A floppy, acidic N-terminal tail runs into a helix with exposed hydrophobic side chains, so a binder at this site has to satisfy charges and backbone groups right beside a nonpolar surface. The target is the IS66 family insertion sequence element accessory protein TnpA from Thiolapillus sp., and the binder is an antibody Fv. Structures and binding effects alike are computed, not measured, and may be mistaken.

Target: MDMSDATEGAPFWQLHIAAWQQSGLTQKAYCEQQELRYSTFGYWVRKLRRAAEPATEKKGRALCR

Starting design: VH: EVQLVESGGGLVQPGGSLRLSCAASGFTISSSTMHWVRQAPGKGLEWVASIRVSDGRTSYADSVKGRFTISADTSKNTAYLQMNSLRAEDTAVYYCARYGSDYDPSDPYSGRFIAYWGQGTLVTVSS VL: DIQMTQSPSSLSASVGDRVTITCRASQSIGFRLAWYQQKPGKAPKLLIYSAIVLQSGVPSRFSGSRSGTDFTLTISSLQPEDFATYYCQQDKRYPSTFGQGTKVEIK

Predicted starting complex, target first:
């Protein structure tokens, strides 16, 4: 019996997105290699890219936090 | 500030009973999974029991099944461990813990692992 | 049940050394692994969660990695306050299980 179906948060996905960007792999290949759900990875790529966009001076935070 | 405070430990004879309490503050246990983890003197950590407070679902280590009961009282924001038929090998410091991932889809920076542990309470089972 | 095999059981090291501790899961647990530090008389303190993520307030000399079911905690340059016992824990499936611990001692 699984303990919980908890999802990973932004710090986890930021690390993977950074590693994917340096890997030269497609998102799909990276997720296969790392055993990550491709749809969840894509969701976080879009979510974190949107959060990093300077709609105005967003509190000086970089994409990776 | 999140705090977990265990109480109810002490010296008890084999075959006896003891009830441990874990009073939580700084968060509401009603949506949490609460855990008991024990550590025998000089030994490693052993998970004992968990309760998903929202629906009351419980899980137990094989070493304590049928003897220990985990419960929660949301009105007191407190989890409990009722320990019956105690044995010498149950001697340990008992920690209450809340751990697991916390995620809010409305906040891209909210993902954090929650790992709060109490100070522990000593249970000694000895003649 | 998922067994966590932690190695070594103890090690001696000097300040400044690179220290590596490993845990192997008997089944796939994905990234559902945490590393804890424990000092005598204290509750465990979380260092790394989700196998790779550094907990807030933990020094950057600590890092975690995963290769399949093999997990590693690395301390890049050991400091005096790092002499402690370290545990891994899987939280994928009940019963939750810990490694046996690794005691890091002064050489």
């Amino acid at each position: 019996m699984d303990m919980s179906d908890a999802t990973e948060g932004a710090p986890f996905w930021q690390l993977h997105i950074a590693a994917w960007q340096q890997s030269g792999l497609t998102q799909k290949a990276y997720c296969e290699q790392q055993e990550l759900r491709y749809s969840t990875f894509g969701y976080w790529v879009r979510k974190l890219r949107r959060a990093a966009e300077p709609a105005t001076e967003k509190k000086g935070r970089a994409l990776c936090r | 500030e999140v705090q977990l405070v265990e109480s109810g430990g002490g010296l008890v004879q084999p075959g006896g009973s003891l009830r441990l309490s874990c009073a939580a503050s700084g968060f509401t246990i009603s949506s949490s999974t609460m855990h008991w983890v024990r550590q025998a003197p000089g030994k490693g950590l052993e998970w004992v029991a968990s309760i998903r407070v929202s629906d009351g679902r419980t899980s137990y280590a094989d070493s304590v099944k049928g003897r220990f009961t985990i419960s929660a009282d949301t009105s007191k924001n407190t989890a409990y461990l009722q320990m019956n038929s105690l044995r010498a090998e149950d001697t340990a410091v008992y920690y209450c813990a809340r751990y697991g991932s916390d995620y809010d889809p409305s906040d891209p920076y909210s993902g954090r692992f929650i790992a709060y542990w109490g100070q522990g309470t000593l249970v000694t089972v000895s003649s | 049940d998922i067994q966590m095999t932690q190695s070594p059981s103890s090690l001696s090291a000097s300040v400044g050394d690179r220290v590596t501790i490993t845990c192997r899961a008997s089944q796939s647990i994905g990234f559902r692994l945490a590393w804890y530090q424990q000092k005598p008389g204290k509750a465990p303190k979380l260092l790394i969660y989700s196998a790779i993520v550094l907990q807030s307030g933990v020094p950057s000399r600590f890092s975690g990695s995963r290769s399949g079911t093999d997990f590693t905690l690395t301390i890049s340059s050991l400091q005096p306050e790092d002499f402690a016992t370290y545990y891994c824990q899987q939280d994928k499936r009940y019963p939750s299980t810990f490694g046996q611990g690794t005691k890091v001692e002064i050489k």

H: and L: mark the binder's heavy and light chains, each numbered sequentially. Residues without a prefix, including H16 and L15, are the target's. Each round modifies the parent, the best design so far.

Round 1 makes L:R32Y in CDR-L1, and predicted binding is greatly diminished. The arginine forms a salt bridge with E8, while the tyrosine variant has no reliable pose. A neutral ring probably cannot stand in for that charge.

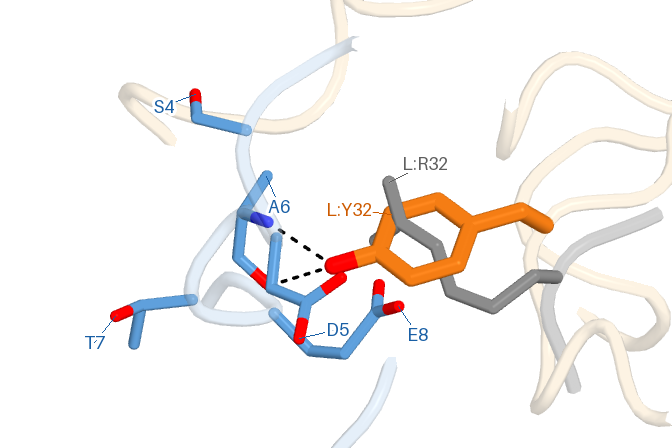
L:R32Y near S4 to E8, with the old side chain gray, the new one orange and target residues blue. The close-ups each come from a single predicted structure, whose polar contacts are dashed; the discussion ignores those that don't recur across predictions.

Owing to L:V53G and L:Q90P in round 2, the modelled complex weakens. The CDR-L2 valine rests on P11, F12 and L15, whereas glycine only grazes L15, and the CDR-L3 proline merely brushes M3. The binder shifts: L:F31 gains Q34, but L:S50 loses E8 and F12, and L:I52 loses F12. Lost nonpolar surface is a plausible cause, though proline may contribute.

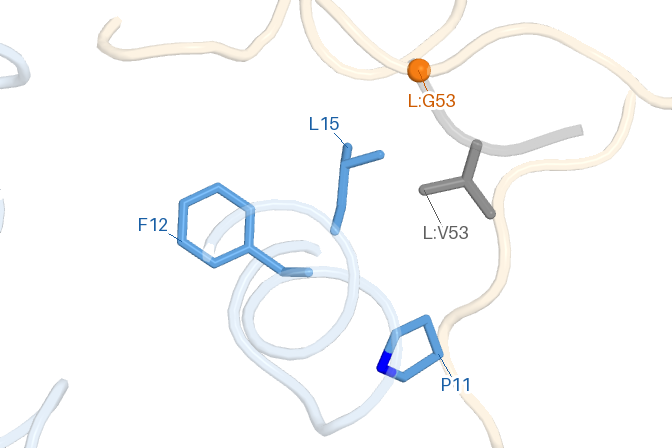
L:V53G beside P11, F12 and L15.

Swap in H:G100E and H:F113R for round 3 and the design ends up a stronger predicted binder, becoming the parent. Neither CDR-H3 position holds a steady contact before or after. The pose moves, but direct contacts do not explain the gain.

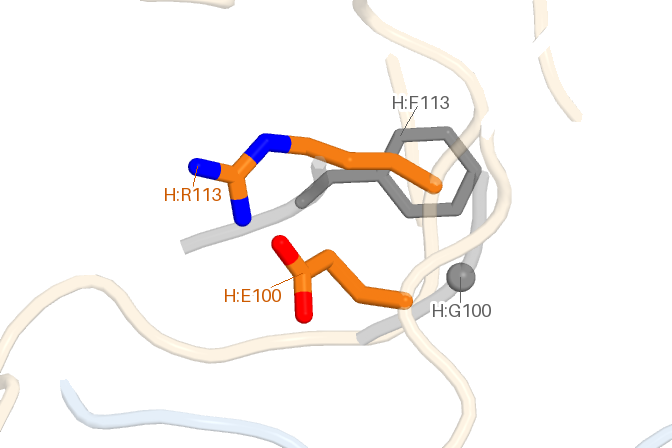
H:G100E and H:F113R, with no target residue near enough to draw.

In round 4, the outcome of L:I52F for predicted engagement is a large loss. This CDR-L2 isoleucine nestles against F12, L15 and H16. With phenylalanine the model finds no convincing arrangement, suggesting that the ring is too bulky.

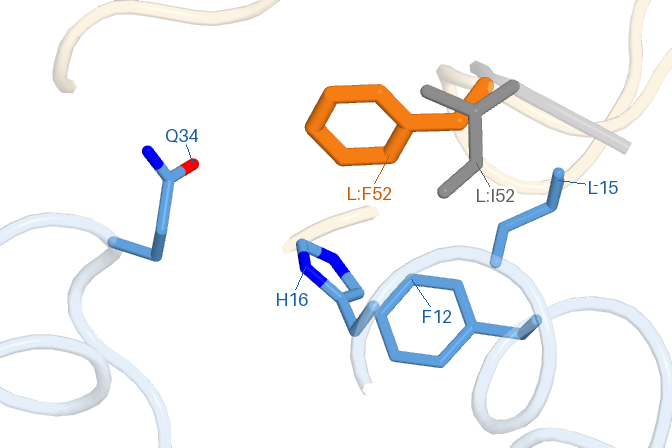
L:I52F among F12, L15, H16 and Q34.

Round 5 pairs H:S101N with H:R112D in CDR-H3, which impairs predicted binding. The arginine lies along S4 and A6, hydrogen bonds to the A6 backbone and pairs with E8. Aspartate offers only a hydrogen bond to S4, and asparagine drops the serine's faint touch on A6. Reversing a charge beside an acidic tail is the likelier cost.

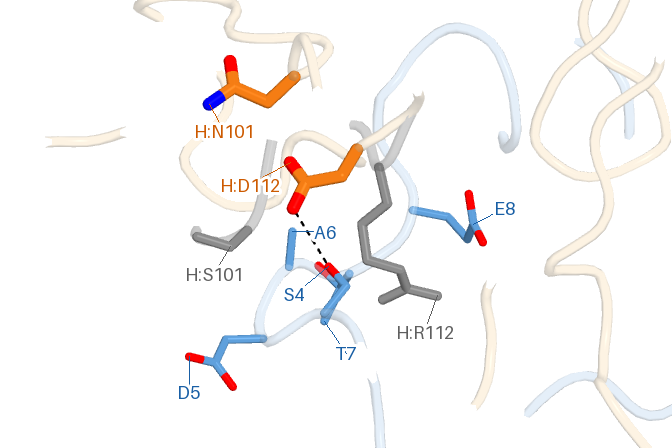
H:R112D and H:S101N near S4 to E8.

With H:R112Y and L:F31Y in round 6, the binder may well bind about as before, and the parent stays. H:Y112 keeps the packing on S4 and A6 but forfeits the arginine's polar bonds. In CDR-L1, L:Y31 retains the ring contacts with F12, H16 and L36 and adds hydrogen bonding to the Q34 backbone and side chain. Gain and loss may cancel.

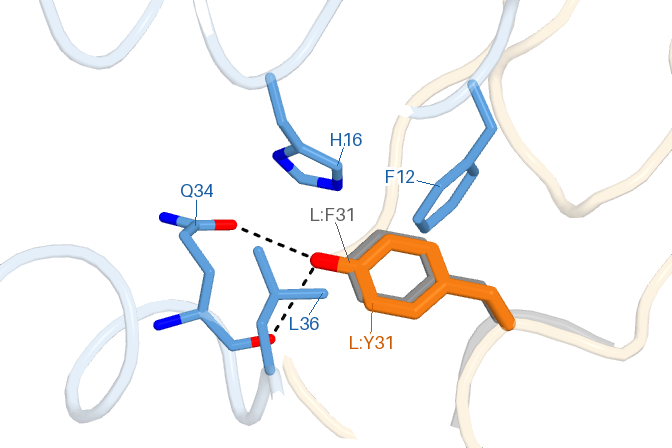
L:F31Y with F12, H16, Q34 and L36.

Round 7 combines H:R112E and L:V53L, and computed binding is sharply diminished. Leucine still covers P11, F12 and L15, while glutamate keeps none of the arginine's contacts. This again points to an acid being unwelcome near E8, although leucine's extra bulk is not tested alone.

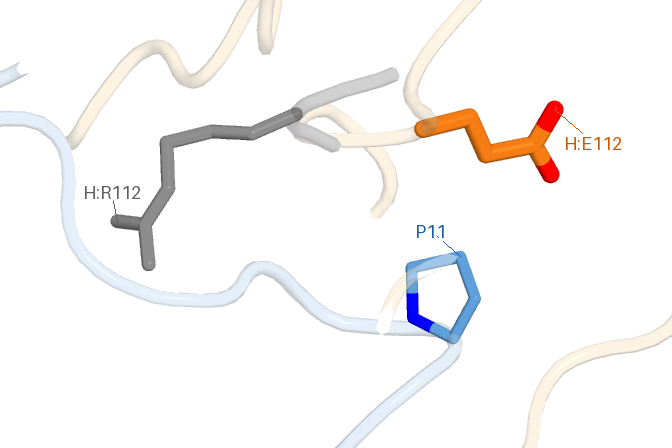
H:R112E with P11, the old binder laid onto the new pose.

Owing to H:R112G and L:R32K in round 8, the predicted complex weakens. Lysine preserves the salt bridge to E8 and adds a hydrogen bond to the A6 backbone, and H:Y109 reaches W44. Glycine, however, gives up the arginine's whole hold on the tail, which these gains apparently cannot repay.

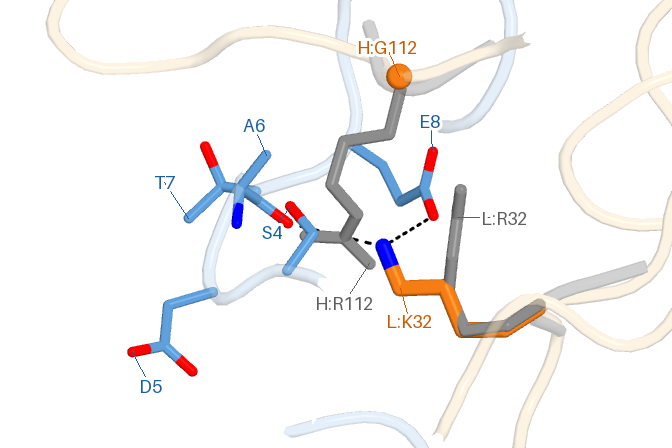
H:R112G and L:R32K near S4 to E8.

Swap in H:R57W and L:I52T for round 9 and the design ends up a far weaker predicted binder. In the parent, the CDR-H2 arginine leans on M1 and the isoleucine on F12, L15 and H16. The variant has no dependable pose, and either replacement could be responsible.

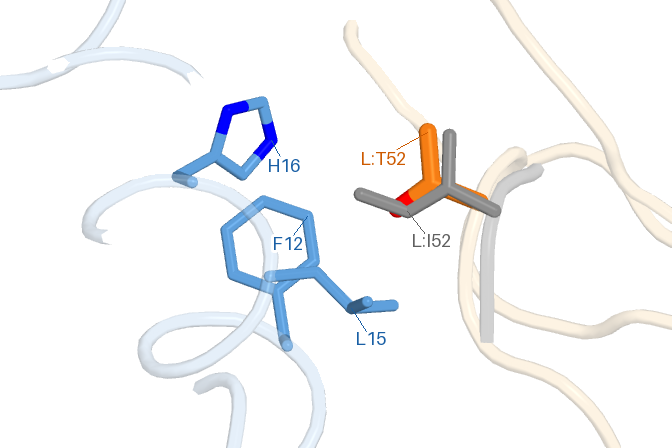
L:I52T beside F12, L15 and H16.

In round 10, the outcome of L:F31I and L:S50I is a large loss in predicted engagement. Both original residues touch F12, and the CDR-L2 serine also hydrogen bonds to E8. No trustworthy pose remains, perhaps because branched side chains replace both a flat ring and a small hydroxyl.

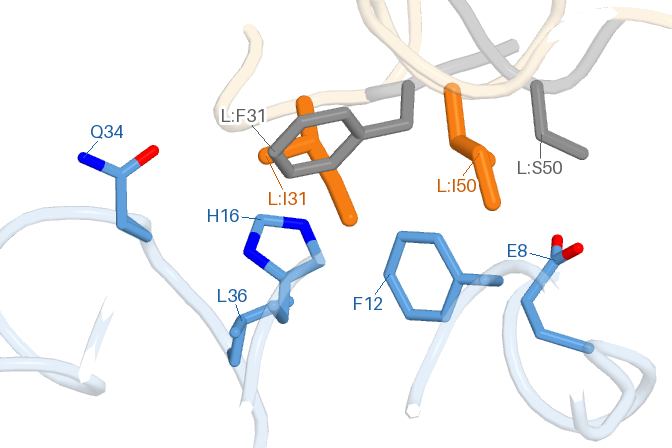
L:F31I and L:S50I with E8, F12, H16, Q34 and L36.

Round 11 brings L:F31Y together with L:Y49R, and the pair impairs modelled binding. L:Y31 again keeps its packing and bonds to Q34. Framework position L:49 only skims P11 with either side chain, but L:V53 loses L15. The arginine may be unsettling the neighboring hydrophobic contacts.

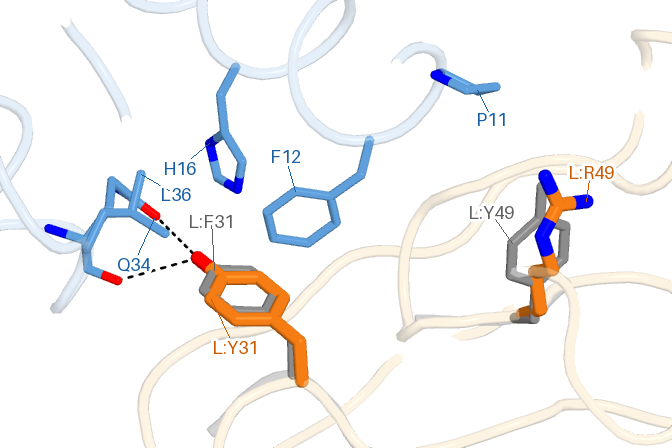
L:F31Y and L:Y49R with P11, F12, H16, Q34 and L36.

With H:Y103D in round 12, the binder is expected to bind more avidly, and it becomes the parent. The CDR-H3 tyrosine has only glancing contact with A6, T7 and K47, whereas aspartate hydrogen bonds to T7. H:P105 also settles on W44 and K47, and H:S110 bonds to the A10 backbone. The short polar side chain seems to let the loop seat better.

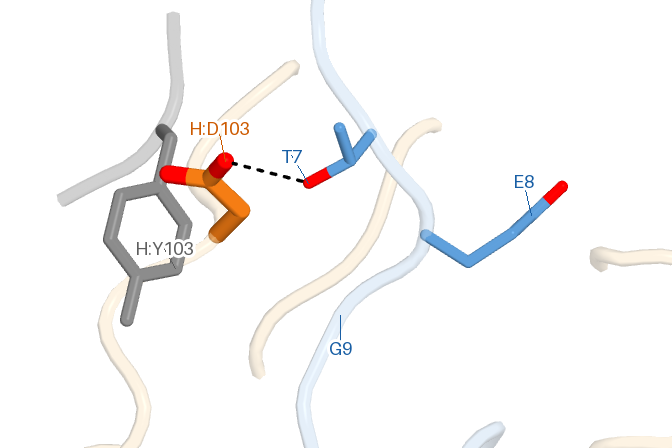
H:Y103D near T7, E8 and G9, the old binder laid onto the new pose.

Round 13 makes L:I52T alone, and predicted binding is greatly diminished. The isoleucine's fit against F12, L15 and H16 gives way to an uncertain pose. Threonine is similarly branched but smaller and polar, so with round 4 this suggests that both size and hydrophobicity matter.

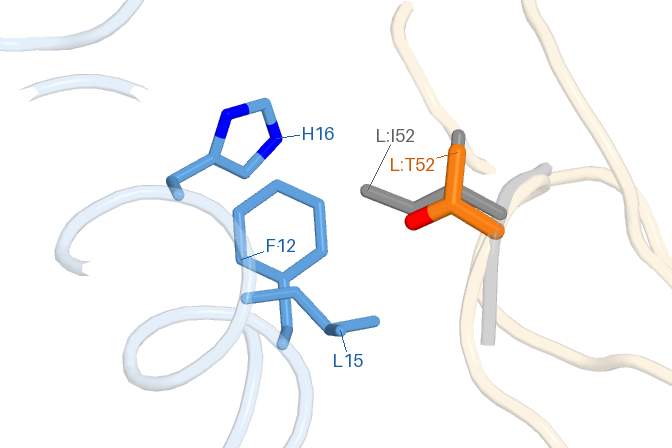
L:I52T facing F12, L15 and H16.

Owing to L:R93S and L:Y94S in round 14, the modelled complex weakens severely. In CDR-L3, the arginine rests on M1 and pairs with D2, while the tyrosine covers M1 and M3 and bonds backbone to backbone with M1. Neither serine holds on, probably for lack of reach. The pose shifts, bringing H:Y109 onto T7 but undoing round 12's gains at H:P105 and H:S110.

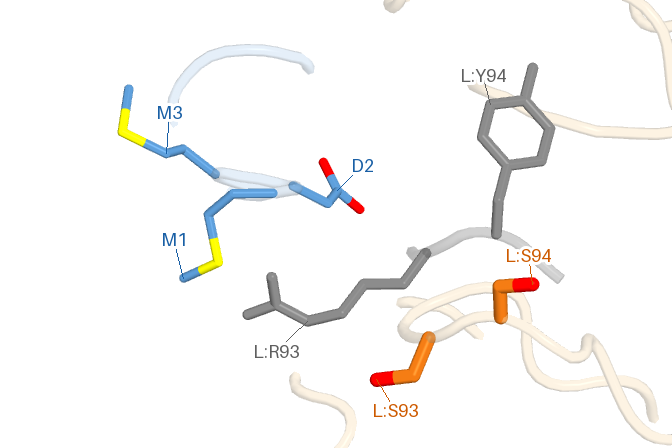
L:R93S and L:Y94S with M1, D2 and M3.

Swap in H:R112Y and L:V53S for round 15 and the design ends up a much weaker predicted binder. The arginine's contacts with S4 and A6 and the valine's with P11, F12 and L15 give way to an unresolved pose. Since H:R112Y is tolerated in round 6, albeit in a different setting, suspicion falls on serine facing a nonpolar patch.

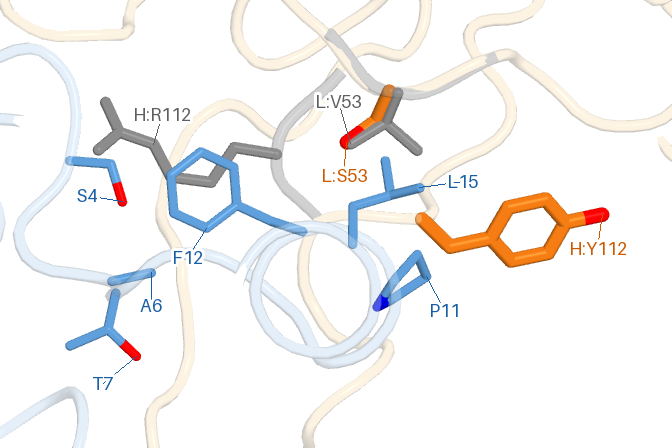
H:R112Y and L:V53S with S4, A6, T7, P11, F12 and L15, the variant laid onto the parent's pose.

In round 16, the outcome of H:I114R and L:F31Y is an improvement in predicted engagement, and both are carried forward. L:Y31 keeps F12, H16 and L36 and bonds to the Q34 backbone. CDR-H3 position H:114 has no steady contact either way, yet the loop's contacts change: H:P108 meets A51 and H:Y109 meets L48 and A51, while round 12's gains at H:P105 and H:S110 are lost. Neither replacement can be credited alone.

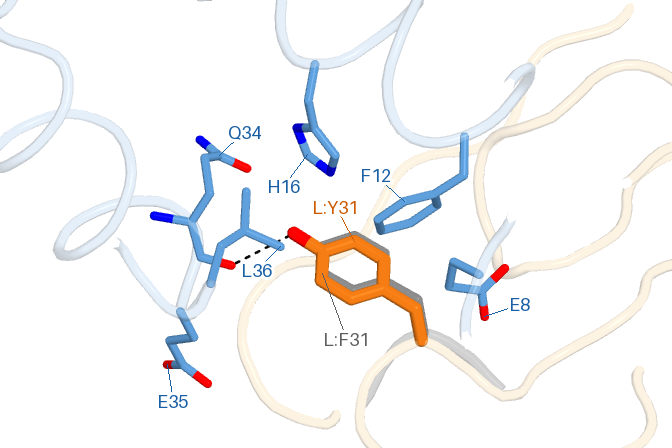
L:F31Y with E8, F12, H16, Q34, E35 and L36.

Round 17 makes L:S50L, which badly impairs predicted binding. Leucine still touches F12, but presses against E8 where serine hydrogen bonds to it. New contacts of H:R52 with D5, L:R32 with the A6 backbone and L:Y94 with D2 do not compensate. Covering a carboxylate with hydrocarbon is the likely penalty.

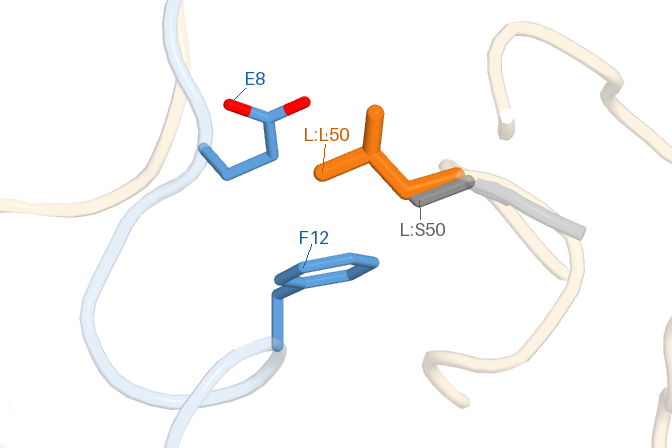
L:S50L with E8 and F12.

The best design is that of round 16, carrying H:G100E, H:Y103D, H:F113R, H:I114R and L:F31Y. It is predicted to bind far better than the start, with a confidently modelled interface.

Final design: VH: EVQLVESGGGLVQPGGSLRLSCAASGFTISSSTMHWVRQAPGKGLEWVASIRVSDGRTSYADSVKGRFTISADTSKNTAYLQMNSLRAEDTAVYYCARYESDDDPSDPYSGRRRAYWGQGTLVTVSS VL: DIQMTQSPSSLSASVGDRVTITCRASQSIGYRLAWYQQKPGKAPKLLIYSAIVLQSGVPSRFSGSRSGTDFTLTISSLQPEDFATYYCQQDKRYPSTFGQGTKVEIK

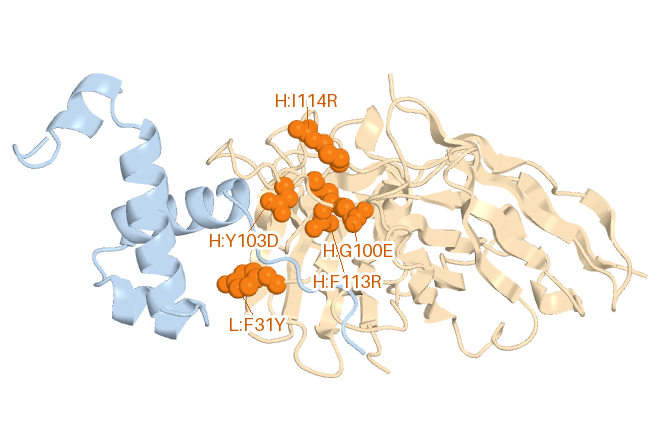
The whole final complex, with the target pale blue, the binder pale orange and side chains that differ from the start as orange spheres.

The predictions favor a closely fitted light chain over the P11, F12, L15 and H16 patch: isoleucine at L:52, valine at L:53 and an aromatic ring at L:31, where tyrosine also reaches Q34. L:R66 anchors Q34 and E35 nearby. For the acidic tail, they favor a small hydrogen bond donor at L:50, a positive charge at L:32, and arginine at H:112, where tyrosine can be tolerated. CDR-L3 holds M1 to M3, with the long side chains of L:R93 and L:Y94 worth keeping. CDR-H3 does better with aspartate than tyrosine at H:103, and in the final model it packs against L48 and A51 and bonds backbone to backbone with A10 through H:S110. The changes to avoid, by these predictions, are bulkier or polar residues at L:52, larger aliphatic ones at L:50 and tyrosine at L:32, and probably also glycine or serine at L:53 and acids or glycine at H:112.